A nanobody against an acyl carrier protein from Streptomyces

The surface covered by the binder was an acidic stretch of helix near the C-terminal end of the target, with a few greasy and polar side chains set among the acids. The target was an acyl carrier protein from Streptomyces, one of the small proteins that carry growing acyl chains during biosynthesis.

Target sequence: MKSEQSVHQALVALLDRTVEDLAPADIEWDSDLKDDLDIDSLARLEVIAAIEEHWSIKVPEEDAEELHTVRQTVDYIIEATNTPA

The binder was a nanobody, numbered here sequentially along its chain.

Starting design: EVQLVESGGGLVQPGGSLRLSCAASGVTLSIVQVGWFRQAPGKGREFVATHFKLGSLSRTNYADSVKGRFTISRDNAGNSVYLQMNSLRAEDTAVYYCLFRAYDKSRGYKVSYYWGQGTQVTVSS

Modelled complex:
Amino acid sequence: MKSEQSVHQALVALLDRTVEDLAPADIEWDSDLKDDLDIDSLARLEVIAAIEEHWSIKVPEEDAEELHTVRQTVDYIIEATNTPA
Amino acid sequence: EVQLVESGGGLVQPGGSLRLSCAASGVTLSIVQVGWFRQAPGKGREFVATHFKLGSLSRTNYADSVKGRFTISRDNAGNSVYLQMNSLRAEDTAVYYCLFRAYDKSRGYKVSYYWGQGTQVTVSS
Repeated sequence: MKSEQSVHQALVALLDRTVEDLAPADIEWDSDLKDDLDIDSLARLEVIAAIEEHWSIKVPEEDAEELHTVRQTVDYIIEATNTPA
Repeated sequence: EVQLVESGGGLVQPGGSLRLSCAASGVTLSIVQVGWFRQAPGKGREFVATHFKLGSLSRTNYADSVKGRFTISRDNAGNSVYLQMNSLRAEDTAVYYCLFRAYDKSRGYKVSYYWGQGTQVTVSS
């Protein structure tokens, strides 16, 4: 069973290695991916692809557009992997 | 300010039906999860039903005691949630509470939990 904390830790590590000039210390639960973390449209595609590969899930474009914050992204990953909230 | 208004409770005979409603007002919320909980006299609050929706992902869960008899649903705007209760039994007598888990767009999508004040359901001959 994947915990909220374990998914969060994995996502932070994924963001750190996928997005240039992003330090883990700057990634907070309520950080906005675009406005706070400067993840532009190209970086977002790379982040989504990395998420899909790491958790073996599919994230349709329309769903990706709903993922504004780190917390929303964690919530999505948990439900997409059928991990209880 | 966010307000949840519950309605639809009342007195019903065993085997009867009721439909509970819960509506949110004054909101810029992105409601990701809605639910119903209940509390019988002298007992703790127990889970009844939930519906999660984020993008194309959705999942509905029911307590074993209500599966096949209760159905949770939402309106198209997503600001109202319903609990259709069929084949009611005396053991379903309780105060029913709705719960909204939502991201508040005006607060940078911070998560918040909102509870209604409860509606009484009494199943009795």

Structures and outcomes alike were computed, not measured: the effect of each mutation was inferred from how a structure prediction model rated the interface.

In the starting model, the second binding loop (CDR2) lay along the helix. Its Leu54 and Leu57 packed on the target's Tyr76, Phe52 packed on Glu79, Arg59 formed a salt bridge with Glu79, and Ser56 bonded to Asp63. The third loop (CDR3) placed Arg101 against the target's Asp75, Tyr103 and Tyr109 over Gln72, Val111 on Arg71 and Lys110 beside Asp30. This starting design was the first incumbent.

1. The first design changed serine 56 to threonine, in CDR2. Ser56 had made two hydrogen bonds to the target's Asp63, one of them through its backbone. With threonine 56 swapped in, the binder was predicted to end up a stronger binder, and it became the incumbent. Thr56 kept both hydrogen bonds and also packed on the target's Glu62 and Asp63. The extra methyl group probably added contact without costing any polar bonds.

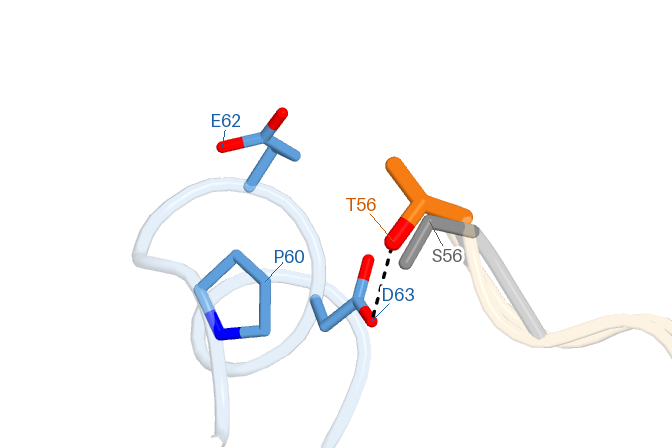
Serine 56 to threonine, with the old side chain in gray, the new one in orange and the target's Pro60, Glu62 and Asp63 in blue. Here and below, any dashes link polar atoms that lie close in one sampled model; the description keeps to bonds found in a majority of the models.

2. The next mutation was leucine 57 to arginine, also in CDR2. Leu57 had packed on the target's Tyr76, Glu79 and Ala80. Next to the incumbent, the arginine variant was predicted to bind the target about equally well, so the incumbent stayed. Arg57 still packed on Tyr76 and Ala80, and it formed hydrogen bonds to Tyr76 and to the backbone of the target's Lys58. These polar contacts may have made up for the leucine's lost greasy ones.

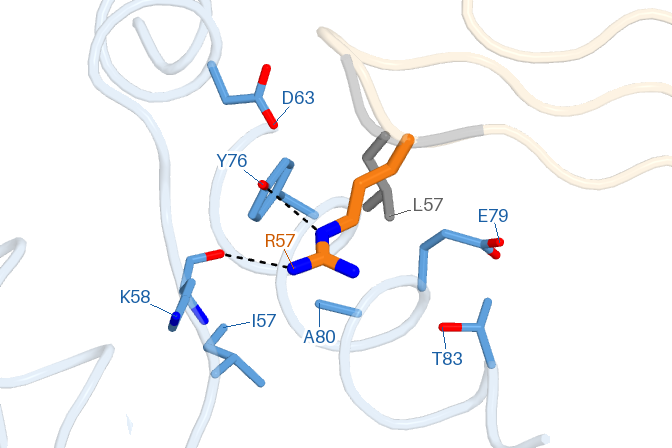
Leucine 57 to arginine, near the target's Ile57, Lys58, Asp63, Tyr76, Glu79, Ala80 and Thr83.

3. This design carried three mutations: phenylalanine 52 to isoleucine, leucine 57 to valine and arginine 101 to asparagine. Phe52 had packed on the target's Asp75 and Glu79, Leu57 on Tyr76, Glu79 and Ala80, and Arg101 had held a salt bridge with Asp75. In the presence of all three, predicted binding to the target appeared greatly diminished, and the incumbent stayed. The model gave no trustworthy placement for the new side chains. Lost bulk and a lost positive charge are both plausible causes, but the trio cannot be separated.

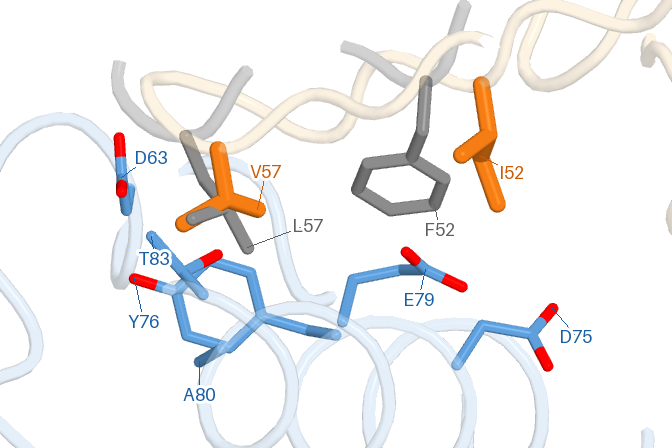
Phenylalanine 52 to isoleucine and leucine 57 to valine, near the target's Asp63, Asp75, Tyr76, Glu79, Ala80 and Thr83.

4. Tyrosine 109 to threonine was tried alone, in CDR3. Tyr109 had packed on the target's His68 and Gln72. Mutant threonine 109: predicted target binding diminished, and the incumbent stayed. The placement of the new residue was uncertain. Threonine is much smaller and lacks the aromatic ring, so it probably could not cover the same two residues.

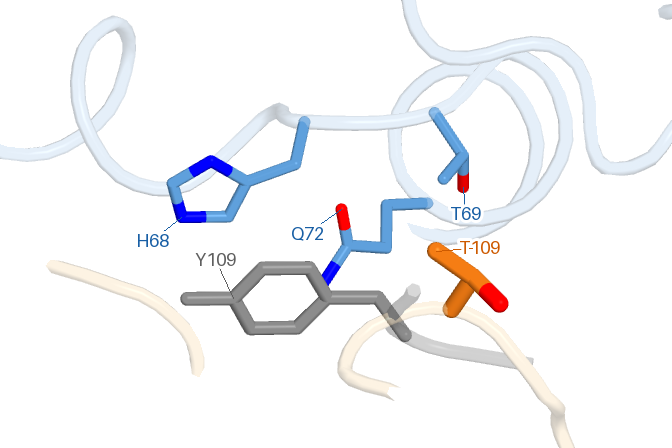
Tyrosine 109 to threonine, laid onto the earlier design's pose beside the target's His68, Thr69 and Gln72.

5. Glycine 55 to glutamate was a single mutation in CDR2. Gly55, with no side chain, had only grazed the target's Asp63 and Glu66. With glutamate 55 swapped in, the binder was predicted to end up a far weaker binder, and the incumbent stayed. No dependable interface was modelled. A negative charge brought close to two acids was probably repelled.

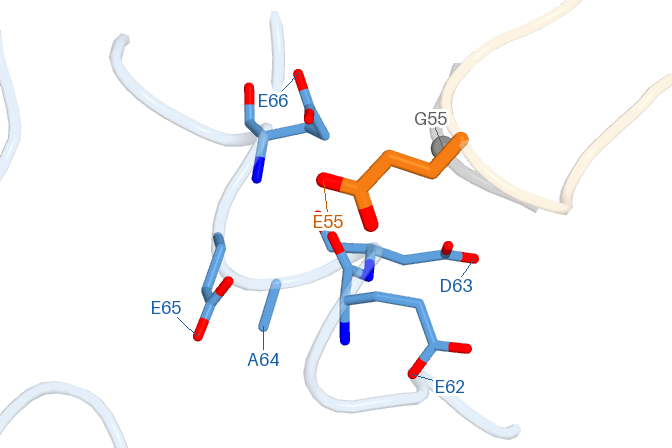
Glycine 55 to glutamate, laid onto the earlier design's pose near the target's Glu62, Asp63, Ala64, Glu65 and Glu66.

6. Isoleucine 31 to threonine fell in the first binding loop (CDR1). Ile31 had made no lasting contact with the target. Next to the incumbent, the threonine variant was predicted to bind the target far better, and it became the incumbent. Thr31 did not touch the target either. Elsewhere, the binder's Arg59 now packed on the target's Glu79 and Pro84 rather than on Asn82. That shift is small, and the contacts do not explain so large a gain.

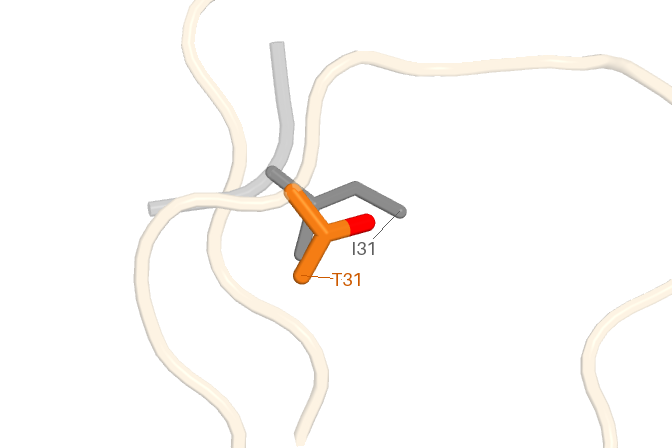
Isoleucine 31 to threonine, with no target residue close enough to be drawn.

7. Three mutations came together: threonine 56 back to serine, lysine 105 to arginine and valine 111 to serine. Thr56 had packed on the target's Glu62 and Asp63 and bonded twice to Asp63. Lys105 had no steady contact, and Val111 had packed on Arg71. In the presence of this trio, predicted binding to the target appeared greatly diminished, and the incumbent stayed. The new side chains could not be placed with confidence. Lost packing at 56 and 111 may have contributed, though neither was tested alone here.

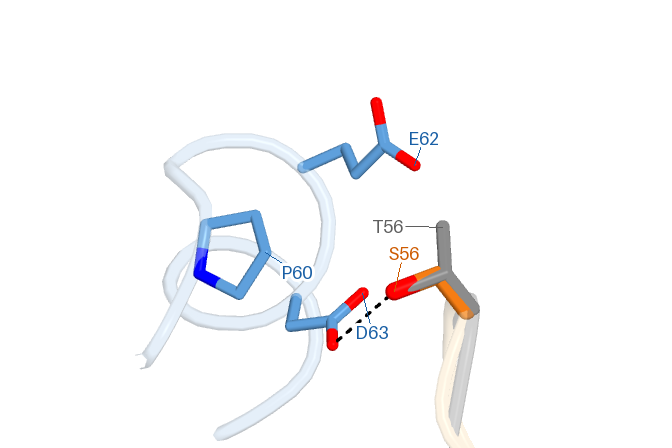
Threonine 56 to serine, near the target's Pro60, Glu62 and Asp63.

8. Valine 32 to isoleucine was tried alone, in CDR1. Val32 had made no steady contact with the target. Mutant isoleucine 32: predicted target binding diminished, and the incumbent stayed. Ile32 now packed on the target's Gln72, and the binder's Leu54 gained Leu67. However, Tyr103 lost its packing on Gln72 and its hydrogen bond to Asp75, and Tyr109 lost Gln72. In this background, the losses may have outweighed the gains.

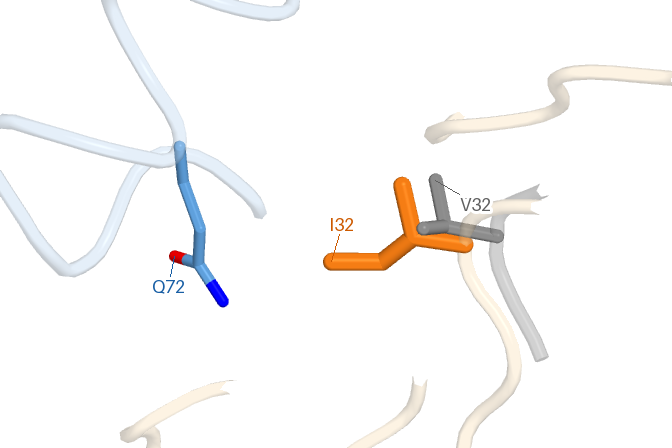
Valine 32 to isoleucine, beside the target's Gln72.

9. This design combined glutamine 33 to asparagine, leucine 57 to lysine and arginine 59 to lysine. Gln33 had skimmed the target's Glu79, and Leu57 had packed on Tyr76, Glu79 and Ala80. Arg59 had packed on Glu79 and Pro84 and bonded to the backbone of Glu79 and Asn82. With all three swapped in, the binder was predicted to end up a far weaker binder, and the incumbent stayed. No reliable contacts were modelled. Lysine kept the charge at 59, so charge alone was evidently not enough to rescue the combination.

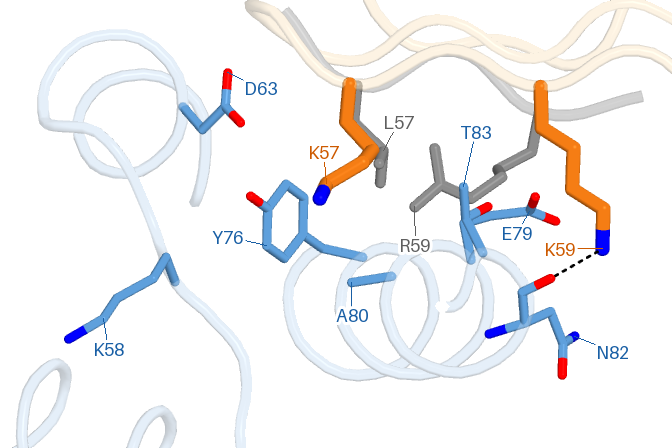
Leucine 57 to lysine and arginine 59 to lysine, near the target's Lys58, Asp63, Tyr76, Glu79, Ala80, Asn82 and Thr83.

10. Leucine 57 to isoleucine was paired with arginine 59 to tyrosine. Leu57 had covered the target's Tyr76, Glu79 and Ala80, while Arg59 had held the backbone of Glu79 and Asn82 and packed on Glu79 and Pro84. Next to the incumbent, the paired variant was predicted to bind the target far worse, and the incumbent stayed. The model was unsure where either residue went. Loss of the positive charge near Glu79 is a possible cause, but the pair leaves it unproven.

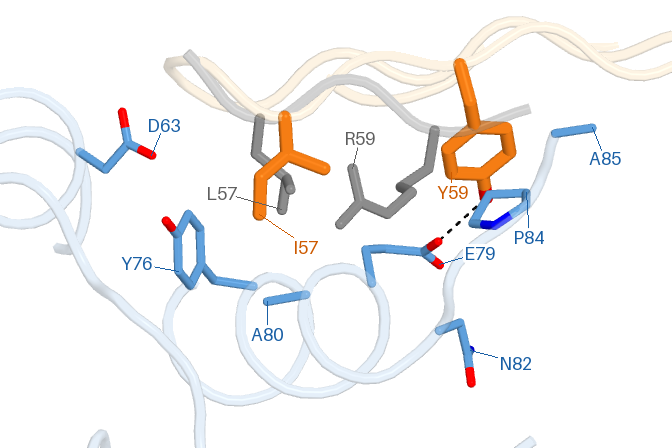
Leucine 57 to isoleucine and arginine 59 to tyrosine, near the target's Asp63, Tyr76, Glu79, Ala80, Asn82, Pro84 and Ala85.

11. Phenylalanine 52 to tyrosine was paired with arginine 101 to lysine. Phe52 had packed on the target's Asp75 and Glu79, and Arg101 had formed a salt bridge with Asp75. In the presence of both mutations, predicted binding to the target appeared enhanced, and this design became the incumbent. Tyr52 packed on Glu79, and Lys101 kept the salt bridge. The binder's Leu54 gained the target's Leu67, and Tyr103 gained Arg71. Aromaticity at 52 and positive charge at 101 were both preserved, which probably helped, but the gain cannot be assigned to either mutation.

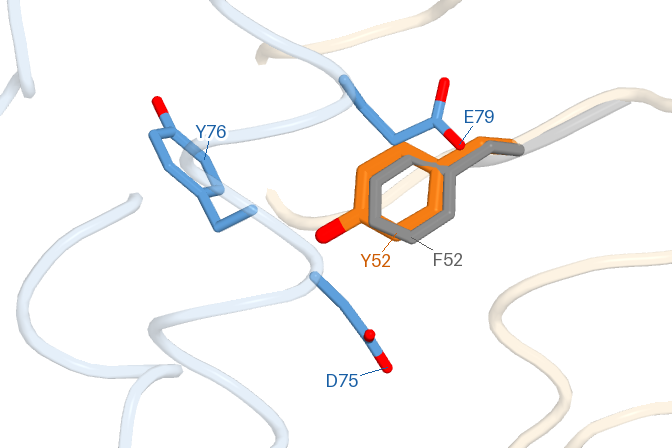
Phenylalanine 52 to tyrosine, near the target's Asp75, Tyr76 and Glu79.

12. Threonine 56 to leucine came with tyrosine 103 to arginine. Thr56 had bonded twice to the target's Asp63 and packed on it and Glu62. Tyr103 had packed on Arg71 and Gln72 and bonded to Asp75. Mutant leucine 56 with arginine 103: predicted target binding greatly diminished, and the incumbent stayed. Neither new side chain had a credible position. Leucine cannot make a side-chain hydrogen bond, and Arg103 would have brought positive charge near the target's Arg71; either could have hurt.

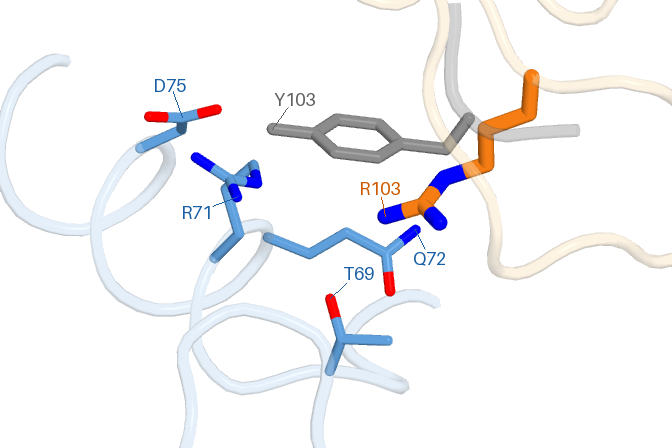
Tyrosine 103 to arginine, laid onto the earlier design's pose near the target's Thr69, Arg71, Gln72 and Asp75.

13. Threonine 56 to arginine was paired with arginine 59 to tryptophan. Thr56 had its two bonds to the target's Asp63, and Arg59 its bonds to the backbone of Glu79 and Asn82 and its packing on Glu79 and Pro84. With both swapped in, the binder was predicted to end up a far weaker binder, and the incumbent stayed. The interface was not modelled confidently. Tryptophan lacks arginine's charge, a possible handicap beside Glu79, but the two mutations were not separated.

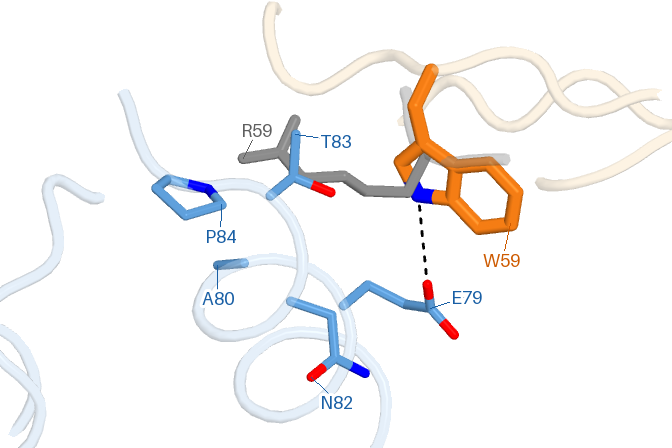
Arginine 59 to tryptophan, near the target's Glu79, Ala80, Asn82, Thr83 and Pro84.

14. Arginine 59 to tyrosine returned, this time with lysine 110 to tyrosine in CDR3. Arg59 had the same contacts as before, and Lys110 had packed on the target's Asp30. Next to the incumbent, this variant was predicted to bind the target far worse, and the incumbent stayed. Again, no firm placement emerged. Both mutations removed a positive charge facing an acidic target, which may be the reason.

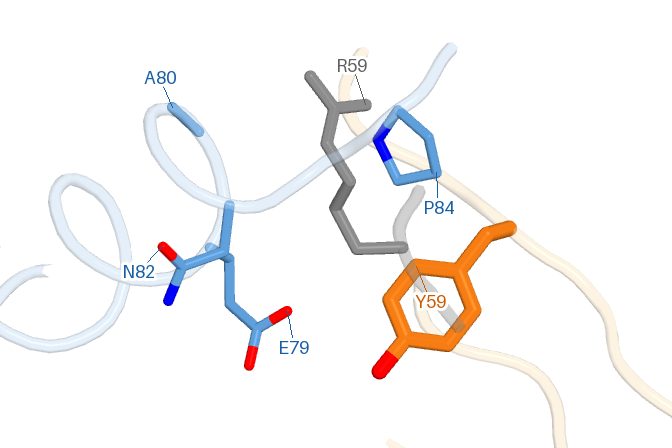
Arginine 59 to tyrosine, near the target's Glu79, Ala80, Asn82 and Pro84.

15. Leucine 57 to isoleucine was combined with tyrosine 109 to histidine. Leu57 had packed on the target's Tyr76, Glu79 and Ala80, and Tyr109 on His68. In the presence of both, predicted binding to the target appeared greatly diminished, and the incumbent stayed. Yet Ile57 and His109 kept those same contacts, and only Tyr103's packing on Arg71 was lost. The contacts do not account for so large a drop.

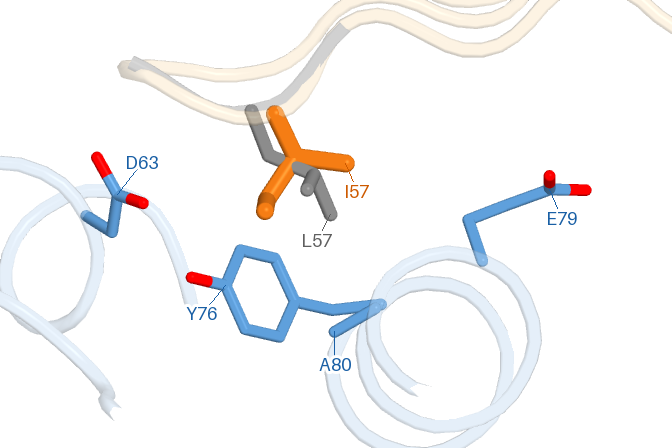
Leucine 57 to isoleucine, near the target's Asp63, Tyr76, Glu79 and Ala80.

16. Three mutations were made: valine 32 to isoleucine, valine 111 to glutamate and serine 112 to tyrosine. Val32 and Ser112 had no steady contact with the target, and Val111 had packed on Arg71. Mutant isoleucine 32, glutamate 111 and tyrosine 112: predicted target binding enhanced, and this design became the incumbent. Ile32 packed on the target's Gln72, and the backbone of Tyr109 bonded to Gln72. Tyr103 lost its contacts with Arg71, Gln72 and Asp75, while Glu111 sat near Asp75, a like charge. Tyr112 touched nothing steadily. The contacts pull both ways and do not show which mutation helped.

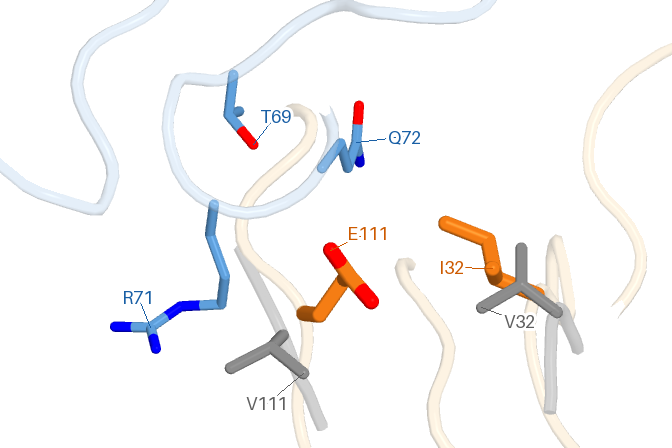
Valine 32 to isoleucine and valine 111 to glutamate, near the target's Thr69, Arg71 and Gln72.

17. Tyrosine 103 to serine was tried alone. By now Tyr103 only brushed the target's Glu66, His68 and Gln72. With serine 103 swapped in, the binder was predicted to end up a weaker binder, and the incumbent stayed. Ser103 made no steady contact, although the binder's Leu54 gained packing on Asp63. Even light coverage from a large aromatic side chain may have been worth keeping.

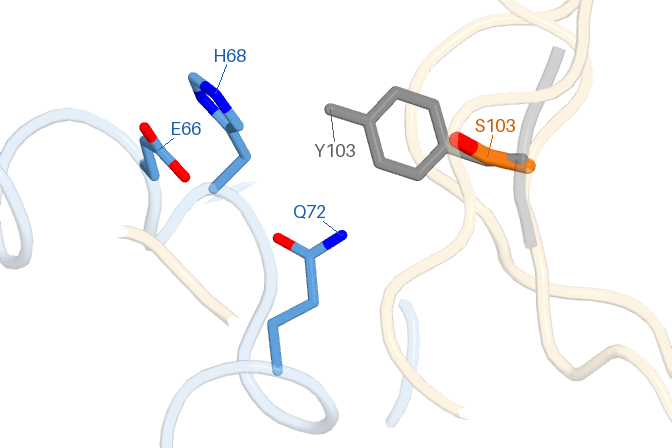
Tyrosine 103 to serine, near the target's Glu66, His68 and Gln72.

18. Leucine 57 to glutamate was also a single mutation. Leu57 had packed on the target's Tyr76, Glu79 and Ala80. Next to the incumbent, the glutamate variant was predicted to bind the target far worse, and the incumbent stayed. Glu57 kept that packing and added a hydrogen bond to Thr83, and the binder's Arg59 gained a salt bridge with Glu79. A negative charge set against an acidic surface probably cost more than these contacts returned.

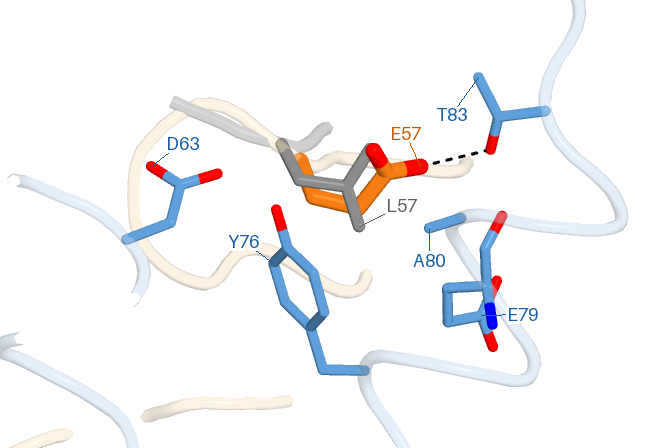
Leucine 57 to glutamate, near the target's Asp63, Tyr76, Glu79, Ala80 and Thr83.

19. Tyrosine 52 was returned to phenylalanine. Tyr52 had packed on the target's Glu79. In the presence of phenylalanine 52, predicted binding to the target appeared essentially unaffected, and the incumbent stayed. Phe52 packed on Asp75 and Glu79, the binder's Leu54 gained Gln72, and Glu111 formed a hydrogen bond to Gln72. The aromatic ring probably mattered more here than the hydroxyl group.

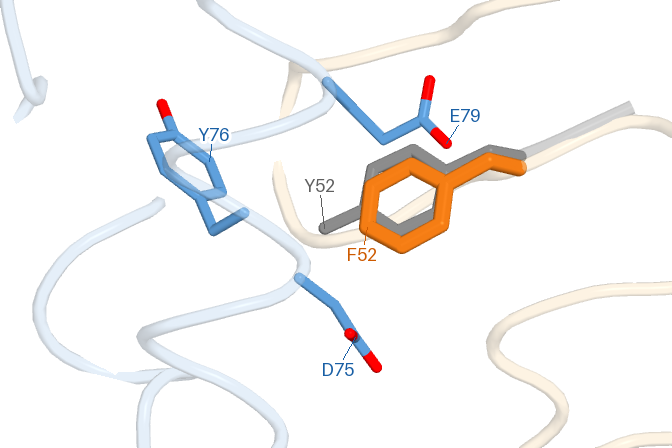
Tyrosine 52 to phenylalanine, near the target's Asp75, Tyr76 and Glu79.

The best design overall was therefore the incumbent from design 16, predicted to bind far better than the starting design. It carried Thr31, Ile32, Tyr52, Thr56, Lys101, Glu111 and Tyr112.

Final design: EVQLVESGGGLVQPGGSLRLSCAASGVTLSTIQVGWFRQAPGKGREFVATHYKLGTLSRTNYADSVKGRFTISRDNAGNSVYLQMNSLRAEDTAVYYCLFKAYDKSRGYKEYYYWGQGTQVTVSS

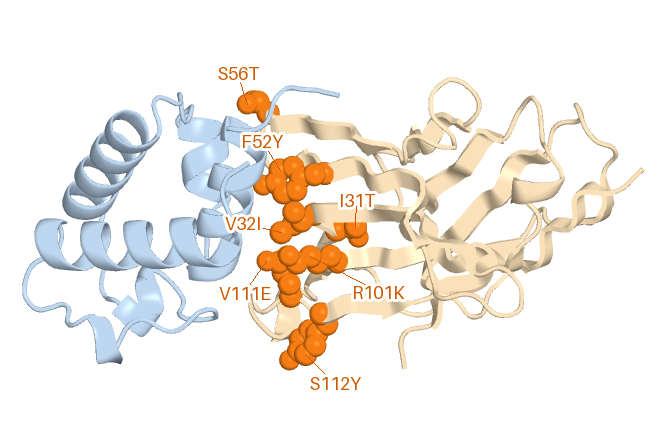
The whole final complex, with the target in pale blue, the binder in pale orange and the side chains that differ from the start as orange spheres.

What this target wants from a binder, as far as the predictions go, is a CDR2 that lies snugly along the acidic helix and a CDR3 that supports it. At position 56 they favored threonine, which is small, bonds to the target's Asp63 and packs beside it. At 57 they favored leucine over Tyr76 and Ala80; arginine was tolerated, glutamate was not, and isoleucine, valine and lysine appeared only in failing combinations. Position 52 suited an aromatic ring, with tyrosine and phenylalanine nearly interchangeable.

Positive charge looked useful opposite the acids. Arginine or lysine at 101 could pair with Asp75. Arg59 and Lys110 are best kept, though their replacements always came with other mutations. Tyrosines at 103 and 109 were favored over the small residues tried alone there.

The clearest thing to avoid was a new acid in CDR2, at 55 or 57. Glu111, in CDR3, was accepted in a winning trio, so the warning does not cover every position. Isoleucine 32 lowered predicted binding alone but belonged to that same trio, so its value seems to depend on its surroundings. Threonine 31 brought a large predicted gain without touching the target, a reminder that visible contacts do not tell the whole story.